The target was a KTSC domain-containing protein from Borreliaceae.

Target sequence: METLTISNELSKISQVGYDSSVSELSVFFKDGRAYKYFKIEPRHFSVISKLIEDKRSVGKYLTENIFNKYDQEKL

Starting nanobody, numbered sequentially along the chain: EVQLVESGGGLVQPGRSLTLSCAASGFTFSTAVMGWYRQAPGKQRELVAAIDNGRTDYADSVKGRFTISRDNAKNSIYLQMNSLRPEDTALYYCAASEFFDDADNYWGQGTQVTVSS

This is the structural model for those sequences.
């Protein structure tokens, strides 16, 4: 699973991970909560990677494109 | 309009204490991650302490000496600074991050803390 770290120390998100072998996206929060989202096409992780590189909002992207649109599991 | 207004800075002797305050308005305070940053002349701005609800994080250099706290009823955060050292001398900034815009922090204008004999 490839993982990317959010650089803003005040972000609620610590890391985002993607397992391309099973198309699963993981979101890790600084308070210890984590969620896995199923059937996530690689393009979503590519966009998130670009957002992190460009110092743009991952929280906005997750809210608009991932949350409430895919099956999930609390880890 | 978002506003973060710091207060409580000043000149103090080493070993003394100060309490900084930050009053916030213009955003949803209770769900924001709040923090204190500091910047000494010629140095990069660094995180001092962060608070998200009850969860706190501190820079190693201030652990055990500084305490961040939050009062949602007053839309305010505080930084209790004990056992101050000359190396704590800096401009201290209040900062806030909202989840739906977590790439950019809101910033206050800063309050100066000077620790000197």
């Amino acid at each position: 699973m490839e993982t990317l770290t959010i650089s803003n120390e005040l972000s609620k998100i610590s890391q985002v991970g993607y397992d391309s072998s099973v198309s699963e996206l993981s979101v890790f929060f600084k308070d210890g909560r984590a969620y896995k989202y199923f059937k996530i096409e690689p393009r979503h992780f590519s966009v998130i990677s670009k957002l992190i590189e460009d110092k743009r909002s991952v929280g906005k992207y997750l809210t608009e494109n991932i949350f409430n649109k895919y099956d999930q599991e609390k880890l | 309009e978002v506003q973060l207004v710091e207060s409580g800075g000043g000149l103090v002797q080493p070993g003394r204490s100060l309490t900084l305050s930050c009053a916030a308005s213009g955003f949803t305070f209770s769900t924001a991650v709040m923090g204190w940053y500091r910047q000494a002349p010629g140095k990069q701005r660094e995180l001092v302490a962060a608070i998200d609800n009850g969860r706190t994080d501190y820079a190693d250099s201030v652990k055990g000496r500084f305490t961040i706290s939050r009062d949602n009823a007053k839309n305010s955060i505080y930084l209790q600074m004990n056992s101050l050292r000359p190396e704590d001398t800096a401009l201290y900034y209040c900062a806030a991050s909202e989840f739906f815009d977590d790439a950019d922090n809101y910033w206050g204008q800063g309050t100066q803390v000077t620790v000197s004999s």

All structures and binding changes described here were predicted by a computational model, not measured.

## Variant 1: position 99

Substituting F to V at position 99 in CDR3 was predicted to reduce affinity greatly compared with the starting design, the initial reference. F99 had nestled against target K12, I13, F29, G59 and F67, whereas valine reached only K12. Binder D102 gained contacts with target S11 and S57, but these apparently could not replace a large ring in a mostly hydrophobic pocket.

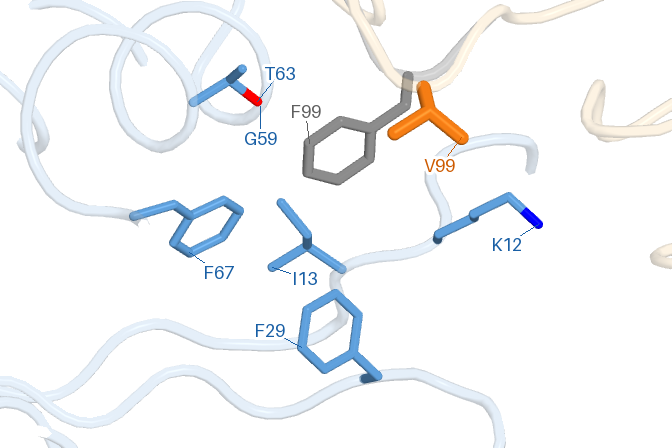
F to V at position 99, with the old side chain in gray, the new one in orange, and target K12, I13, F29, G59, T63 and F67 in blue. These views use one predicted model apiece and draw its polar contacts as dashes; the discussion ignores those that don't recur across predictions.

## Variant 2: position 52

With D to Q at position 52 in CDR2, predicted binding went down sharply. D52 had formed a salt bridge with target K12. The neutral glutamine found no stable partner, and the binder adopted a different pose, suggesting that the charge pair helped to position it.

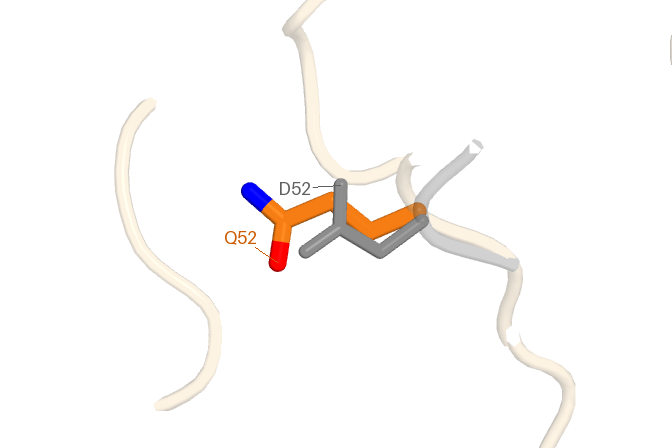
D to Q at position 52, with the old binder superimposed on the new pose.

## Variant 3: position 100

In this binder, F to D at position 100 in CDR3 severely reduced modelled binding. F100 had rested against target T63, and with aspartate the binder could not be placed reliably. A carboxylate is costly to remove from water, which may have made it a poor replacement for a nonpolar contact.

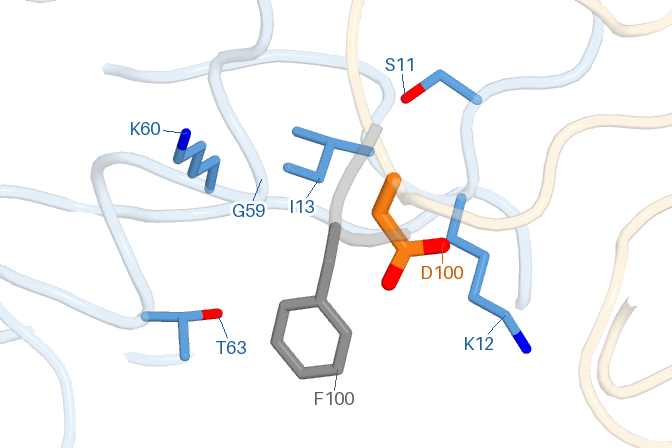
F to D at position 100, overlaid on the earlier pose near target G59, K60 and T63.

## Variant 4: position 31

For T to S at position 31 in CDR1, computed binding remained about level with the reference. Both residues made a backbone hydrogen bond to target K12, so threonine's extra methyl group seemed dispensable. Binder D102 added a backbone hydrogen bond to target S57 without evident benefit, and the reference kept T31.

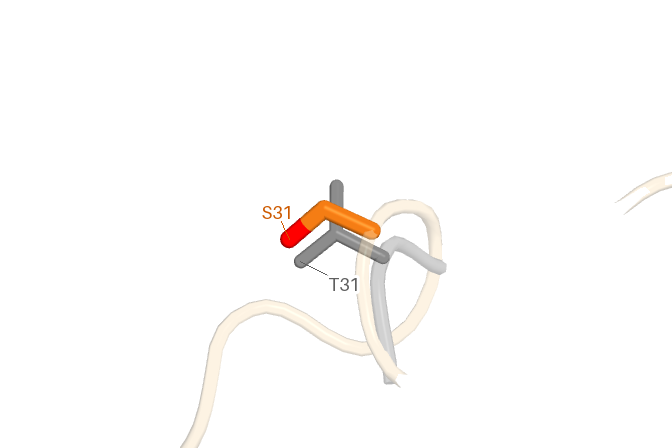
T to S at position 31, with no target residue near enough to be shown.

## Variant 5: position 95

Changing A to I at position 95, at the base of CDR3, was predicted to leave affinity far below that of the reference. A95 had only grazed target L10, and isoleucine gave no dependable binding arrangement. Although a larger hydrophobic group might seem a good partner for leucine, there was probably too little room for it.

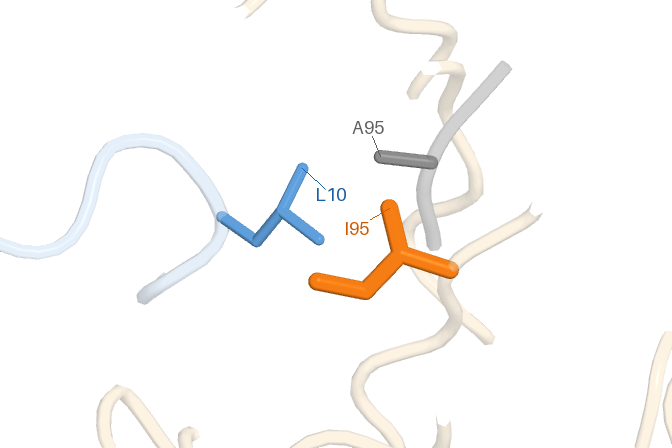
A to I at position 95, beside target L10.

## Variant 6: position 102

After D to W at position 102 in CDR3, predicted binding went down. D102 had hydrogen-bonded to target S11 and S57, to the backbone of target V58 and G59, and through its own backbone to target N8. In an altered pose, tryptophan instead lay against target T63 and made a backbone hydrogen bond to target N68. A small carboxylate suits the exposed backbone NH groups at the start of a helix, a role the bulky indole presumably could not fill.

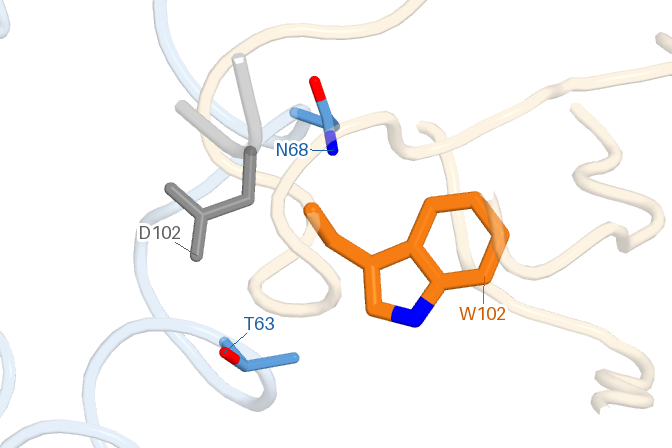
D to W at position 102, with the old binder superimposed on the new pose and target T63 and N68 shown.

## Variant 7: position 105

In this nanobody, N to D at position 105 in CDR3 greatly weakened computed binding. N105 had hydrogen-bonded to target N8 and leaned on target L10, but the variant's placement was uncertain. Aspartate has nearly the same shape, so the likely cause was its added charge or the loss of the amide's hydrogen-bond donor.

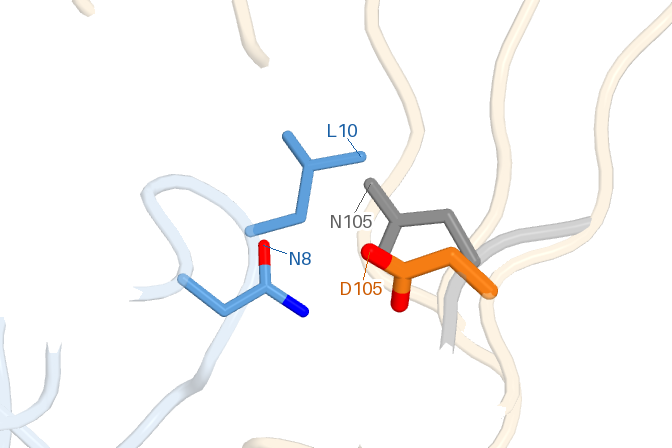
N to D at position 105, overlaid on the earlier pose beside target N8 and L10.

## Variant 8: position 33

For V to I at position 33 in CDR1, modelled binding deteriorated sharply relative to the reference. V33 had fitted against target L10 and K12, while isoleucine yielded no convincing complex. The substitution adds only a methylene group, which pointed to a tight fit against this target loop.

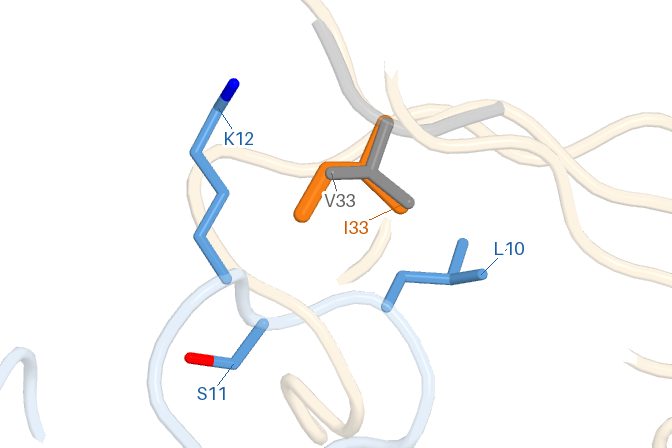
V to I at position 33, overlaid on the earlier pose with target L10, S11 and K12.

## Variant 9: position 52

Substituting D to E at position 52 was predicted to reduce affinity greatly compared with the reference. Glutamate retained the charge that had paired with target K12, yet the binder no longer settled into a clear pose. Together with the glutamine result, this suggested that the salt bridge depended on aspartate's shorter reach.

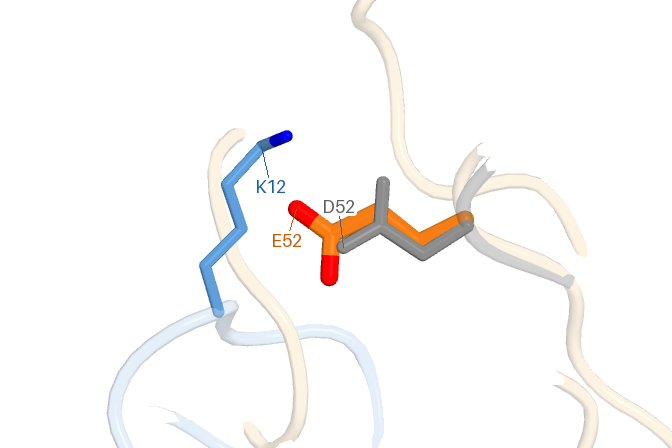
D to E at position 52, overlaid on the earlier pose beside target K12.

## Variant 10: position 96

With A to T at position 96 in CDR3, computed binding fell. Alanine and threonine both made only marginal contact with target L10, so the contacts did not explain the loss.

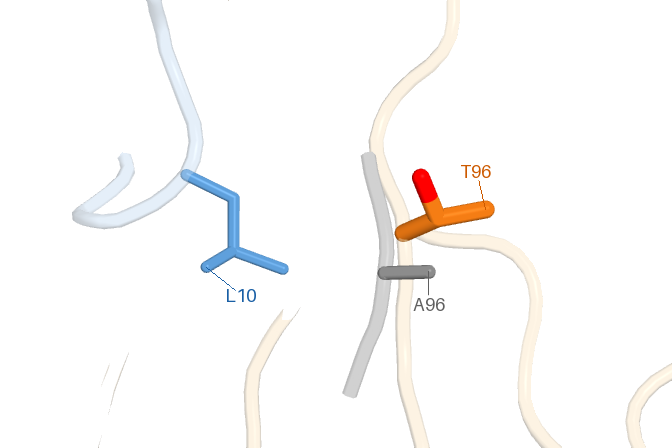
A to T at position 96, near target L10.

## Variant 11: position 103

In this binder, A to G at position 103 in CDR3 boosted predicted binding. Alanine had pressed against target R56 and S57, whereas glycine merely brushed target N8, K55, R56 and S57. The neighbouring binder residue D102, however, gained packing against target S11 and a backbone hydrogen bond to target S57.

Glycine's small size and backbone freedom may have let the loop sit more comfortably. The same D102 contacts had appeared in variant 1, so they did not guarantee a gain by themselves. The G103 design became the reference.

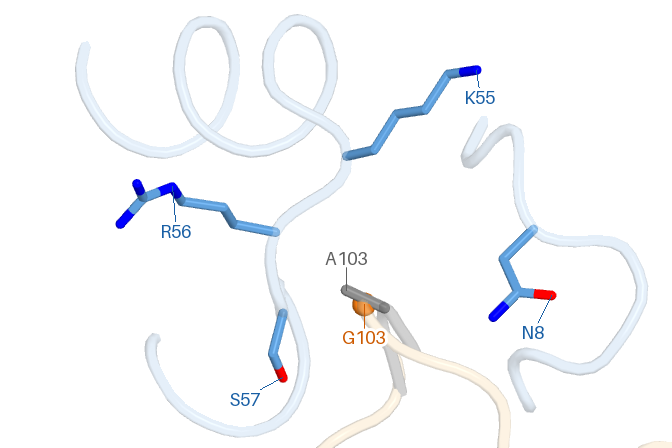
A to G at position 103, with target N8, K55, R56 and S57.

## Variant 12: position 103

For G to Y at position 103, modelled binding deteriorated relative to the new reference. Tyrosine gave up glycine's light contacts and made no lasting ones of its own. Binder D102 also lost its hydrogen bond and packing with target S11 and its backbone hydrogen bond to target S57. Bulk here seemed to disturb the adjacent polar network, and G103 stayed.

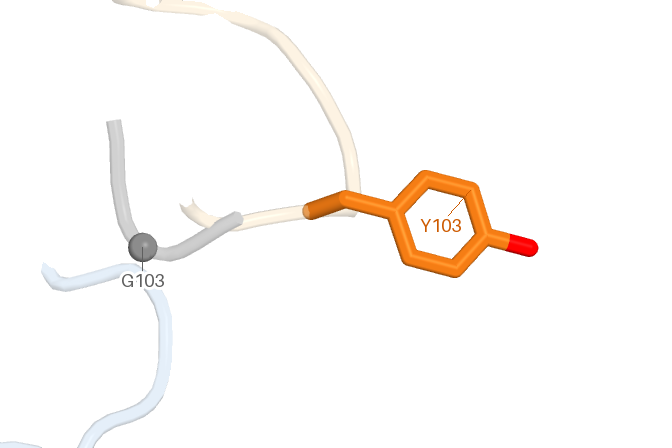
G to Y at position 103, with the old binder superimposed on the new pose.

## Variant 13: position 100

Changing F to P at position 100 was predicted to enhance affinity over the reference. Proline kept the contact with target T63 and added backbone hydrogen bonds to target S57 and to the main chain of target K60, although binder F99 lost touch with target F67. Proline's ring restricts the backbone and may have held its carbonyl in a good orientation to accept those bonds. This variant, carrying P100 and G103, became the reference.

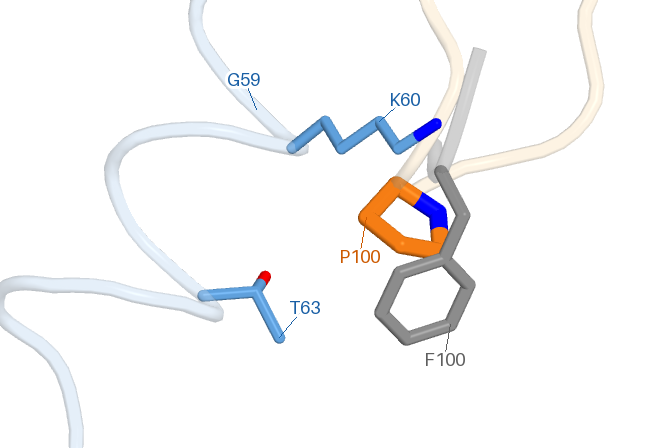
F to P at position 100, beside target G59, K60 and T63.

## Variant 14: position 95

With A to F at position 95, predicted binding dropped steeply. Where alanine had lightly touched target L10, phenylalanine left the binder without a well-defined position on the target. As with isoleucine, the likeliest explanation was crowding at the base of CDR3.

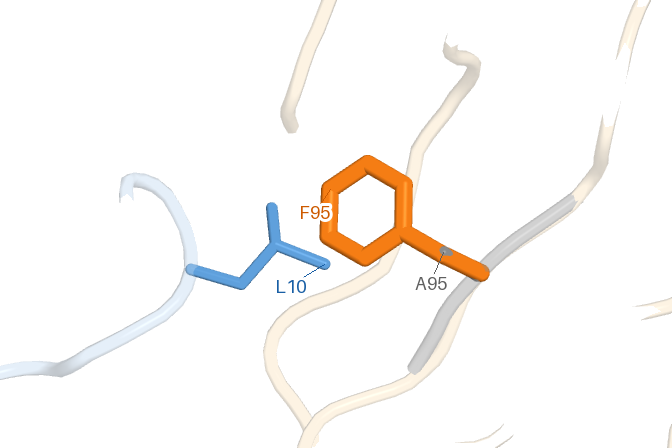
A to F at position 95, overlaid on the earlier pose beside target L10.

## Variant 15: position 55

In this nanobody, R to N at position 55 in CDR2 reduced computed binding. In the reference, R55 lay along target K30, while the shorter asparagine only skimmed target D31. Binder F99 also lost its contact with target F29. Arginine's length may have steadied this edge of the interface and indirectly helped to seat F99.

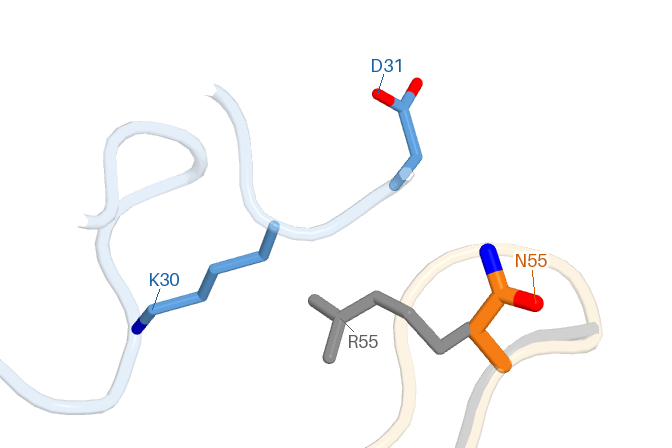
R to N at position 55, with target K30 and D31.

## Variant 16: position 99

For F to H at position 99, modelled binding declined relative to the reference. Phenylalanine had contacted target K12, I13, F29 and G59, and histidine retained only K12, though binder R55 picked up a contact with target D31. Histidine's ring is aromatic but smaller and more polar, and it probably matched the hydrophobic pocket less well.

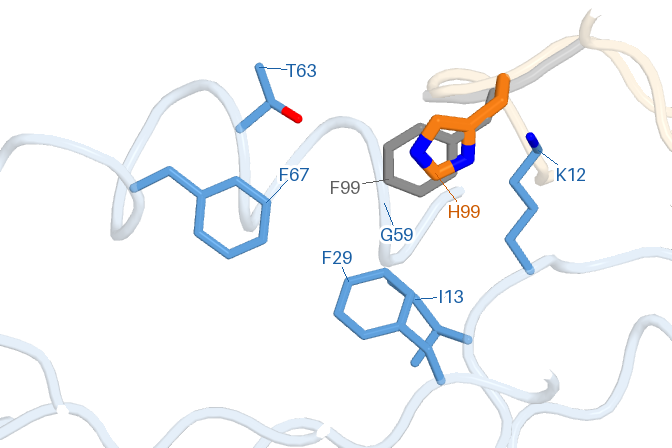
F to H at position 99, with target K12, I13, F29, G59, T63 and F67.

## Variant 17: position 100

Substituting P to D at position 100 was predicted to reduce affinity severely compared with the reference. Proline had supplied backbone hydrogen bonds to target S57 and K60 and packing against target T63, but no trustworthy pose emerged with aspartate. Aspartate had now fared badly in place of both phenylalanine and proline, implicating its charge more than the loss of rigidity alone.

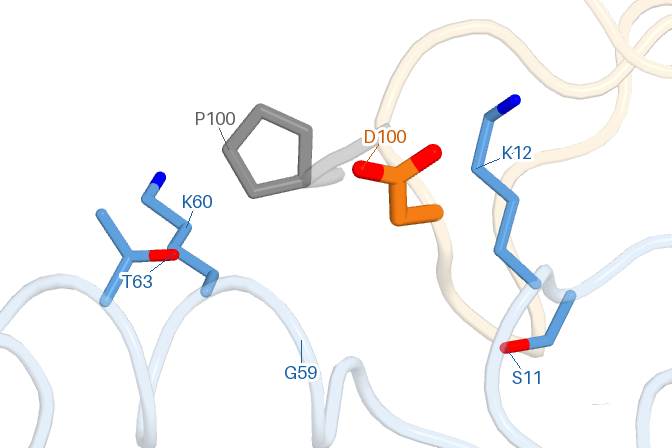
P to D at position 100, overlaid on the earlier pose near target G59, K60 and T63.

## Variant 18: position 99

After F to D at position 99, computed binding went down sharply. The ring that had sat among target K12, I13, F29 and G59 was gone, and the binder could not be positioned with any certainty. Despite the nearby lysine, the pocket appeared to need nonpolar bulk rather than an opposing charge.

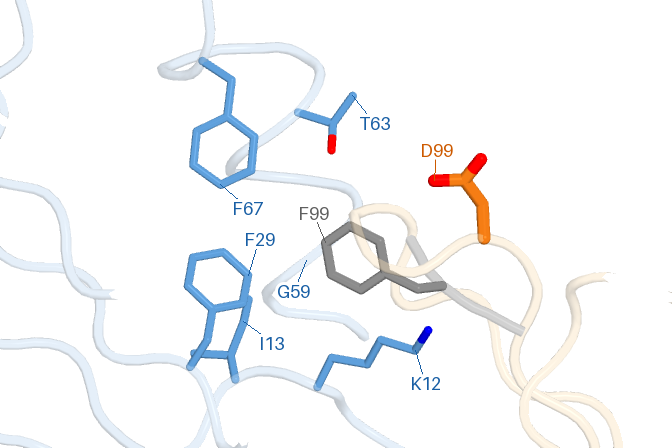
F to D at position 99, with target K12, I13, F29, G59, T63 and F67.

## Variant 19: position 99

In this binder, F to I at position 99 greatly reduced predicted binding. Isoleucine kept none of phenylalanine's contacts with target K12, I13, F29 and G59 and formed no consistent new ones. As with valine, hydrophobicity alone seemed insufficient, perhaps because a branched side chain could not reach as far as the flat ring.

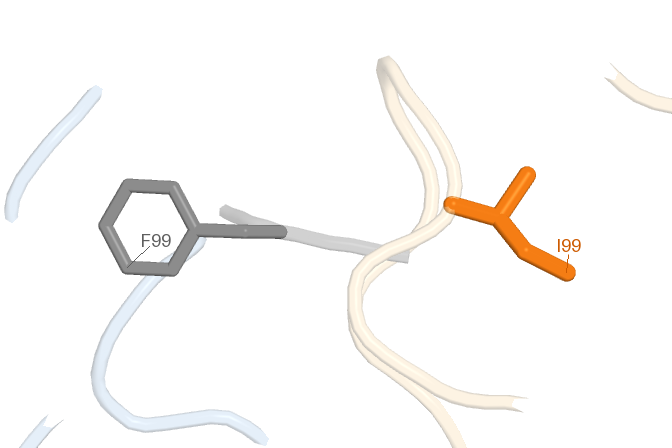
F to I at position 99, with the old binder superimposed on the new pose.

## The resulting design

The best design was variant 13, which combined A to G at position 103 with F to P at position 100. It was predicted to bind far better than the starting nanobody, and its interface was modelled with confidence.

Final sequence: EVQLVESGGGLVQPGRSLTLSCAASGFTFSTAVMGWYRQAPGKQRELVAAIDNGRTDYADSVKGRFTISRDNAKNSIYLQMNSLRPEDTALYYCAASEFPDDGDNYWGQGTQVTVSS

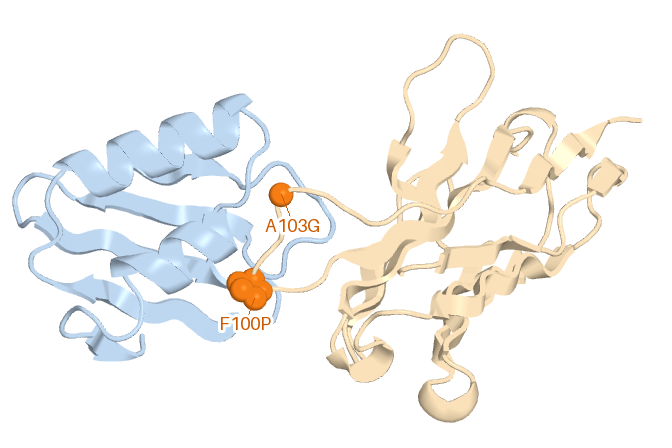
The final complex, with the target in pale blue, the binder in pale orange and the side chains that differ from the start as orange spheres.

## What the predictions favored

The predictions favored a close fit around the target's N8 to I13 loop and its S57 to T63 stretch. In the binder's CDR3, that meant phenylalanine at 99 for the hydrophobic pocket, aspartate at 102 for the hydrogen-bond network at the start of the target helix, and a neutral amide at 105 facing target N8. The gains came from proline at 100 and glycine at 103, which probably improved how the loop presented its backbone and D102.

Elsewhere in the binder, the preferred residues were a short acid at 52 for target K12, a compact valine at 33, and a long arginine at 55 beside target K30. Position 31 bonded through its backbone and accepted threonine or serine. Binder Y37, L47 and S97 together covered target E9 and L10, but were never varied.

The predictions argued against extra bulk at binder positions 33, 95, 96, 102 and 103, a longer side chain at 52, and negative charge at 99, 100 or 105. Neither a branched aliphatic residue nor histidine could stand in for F99.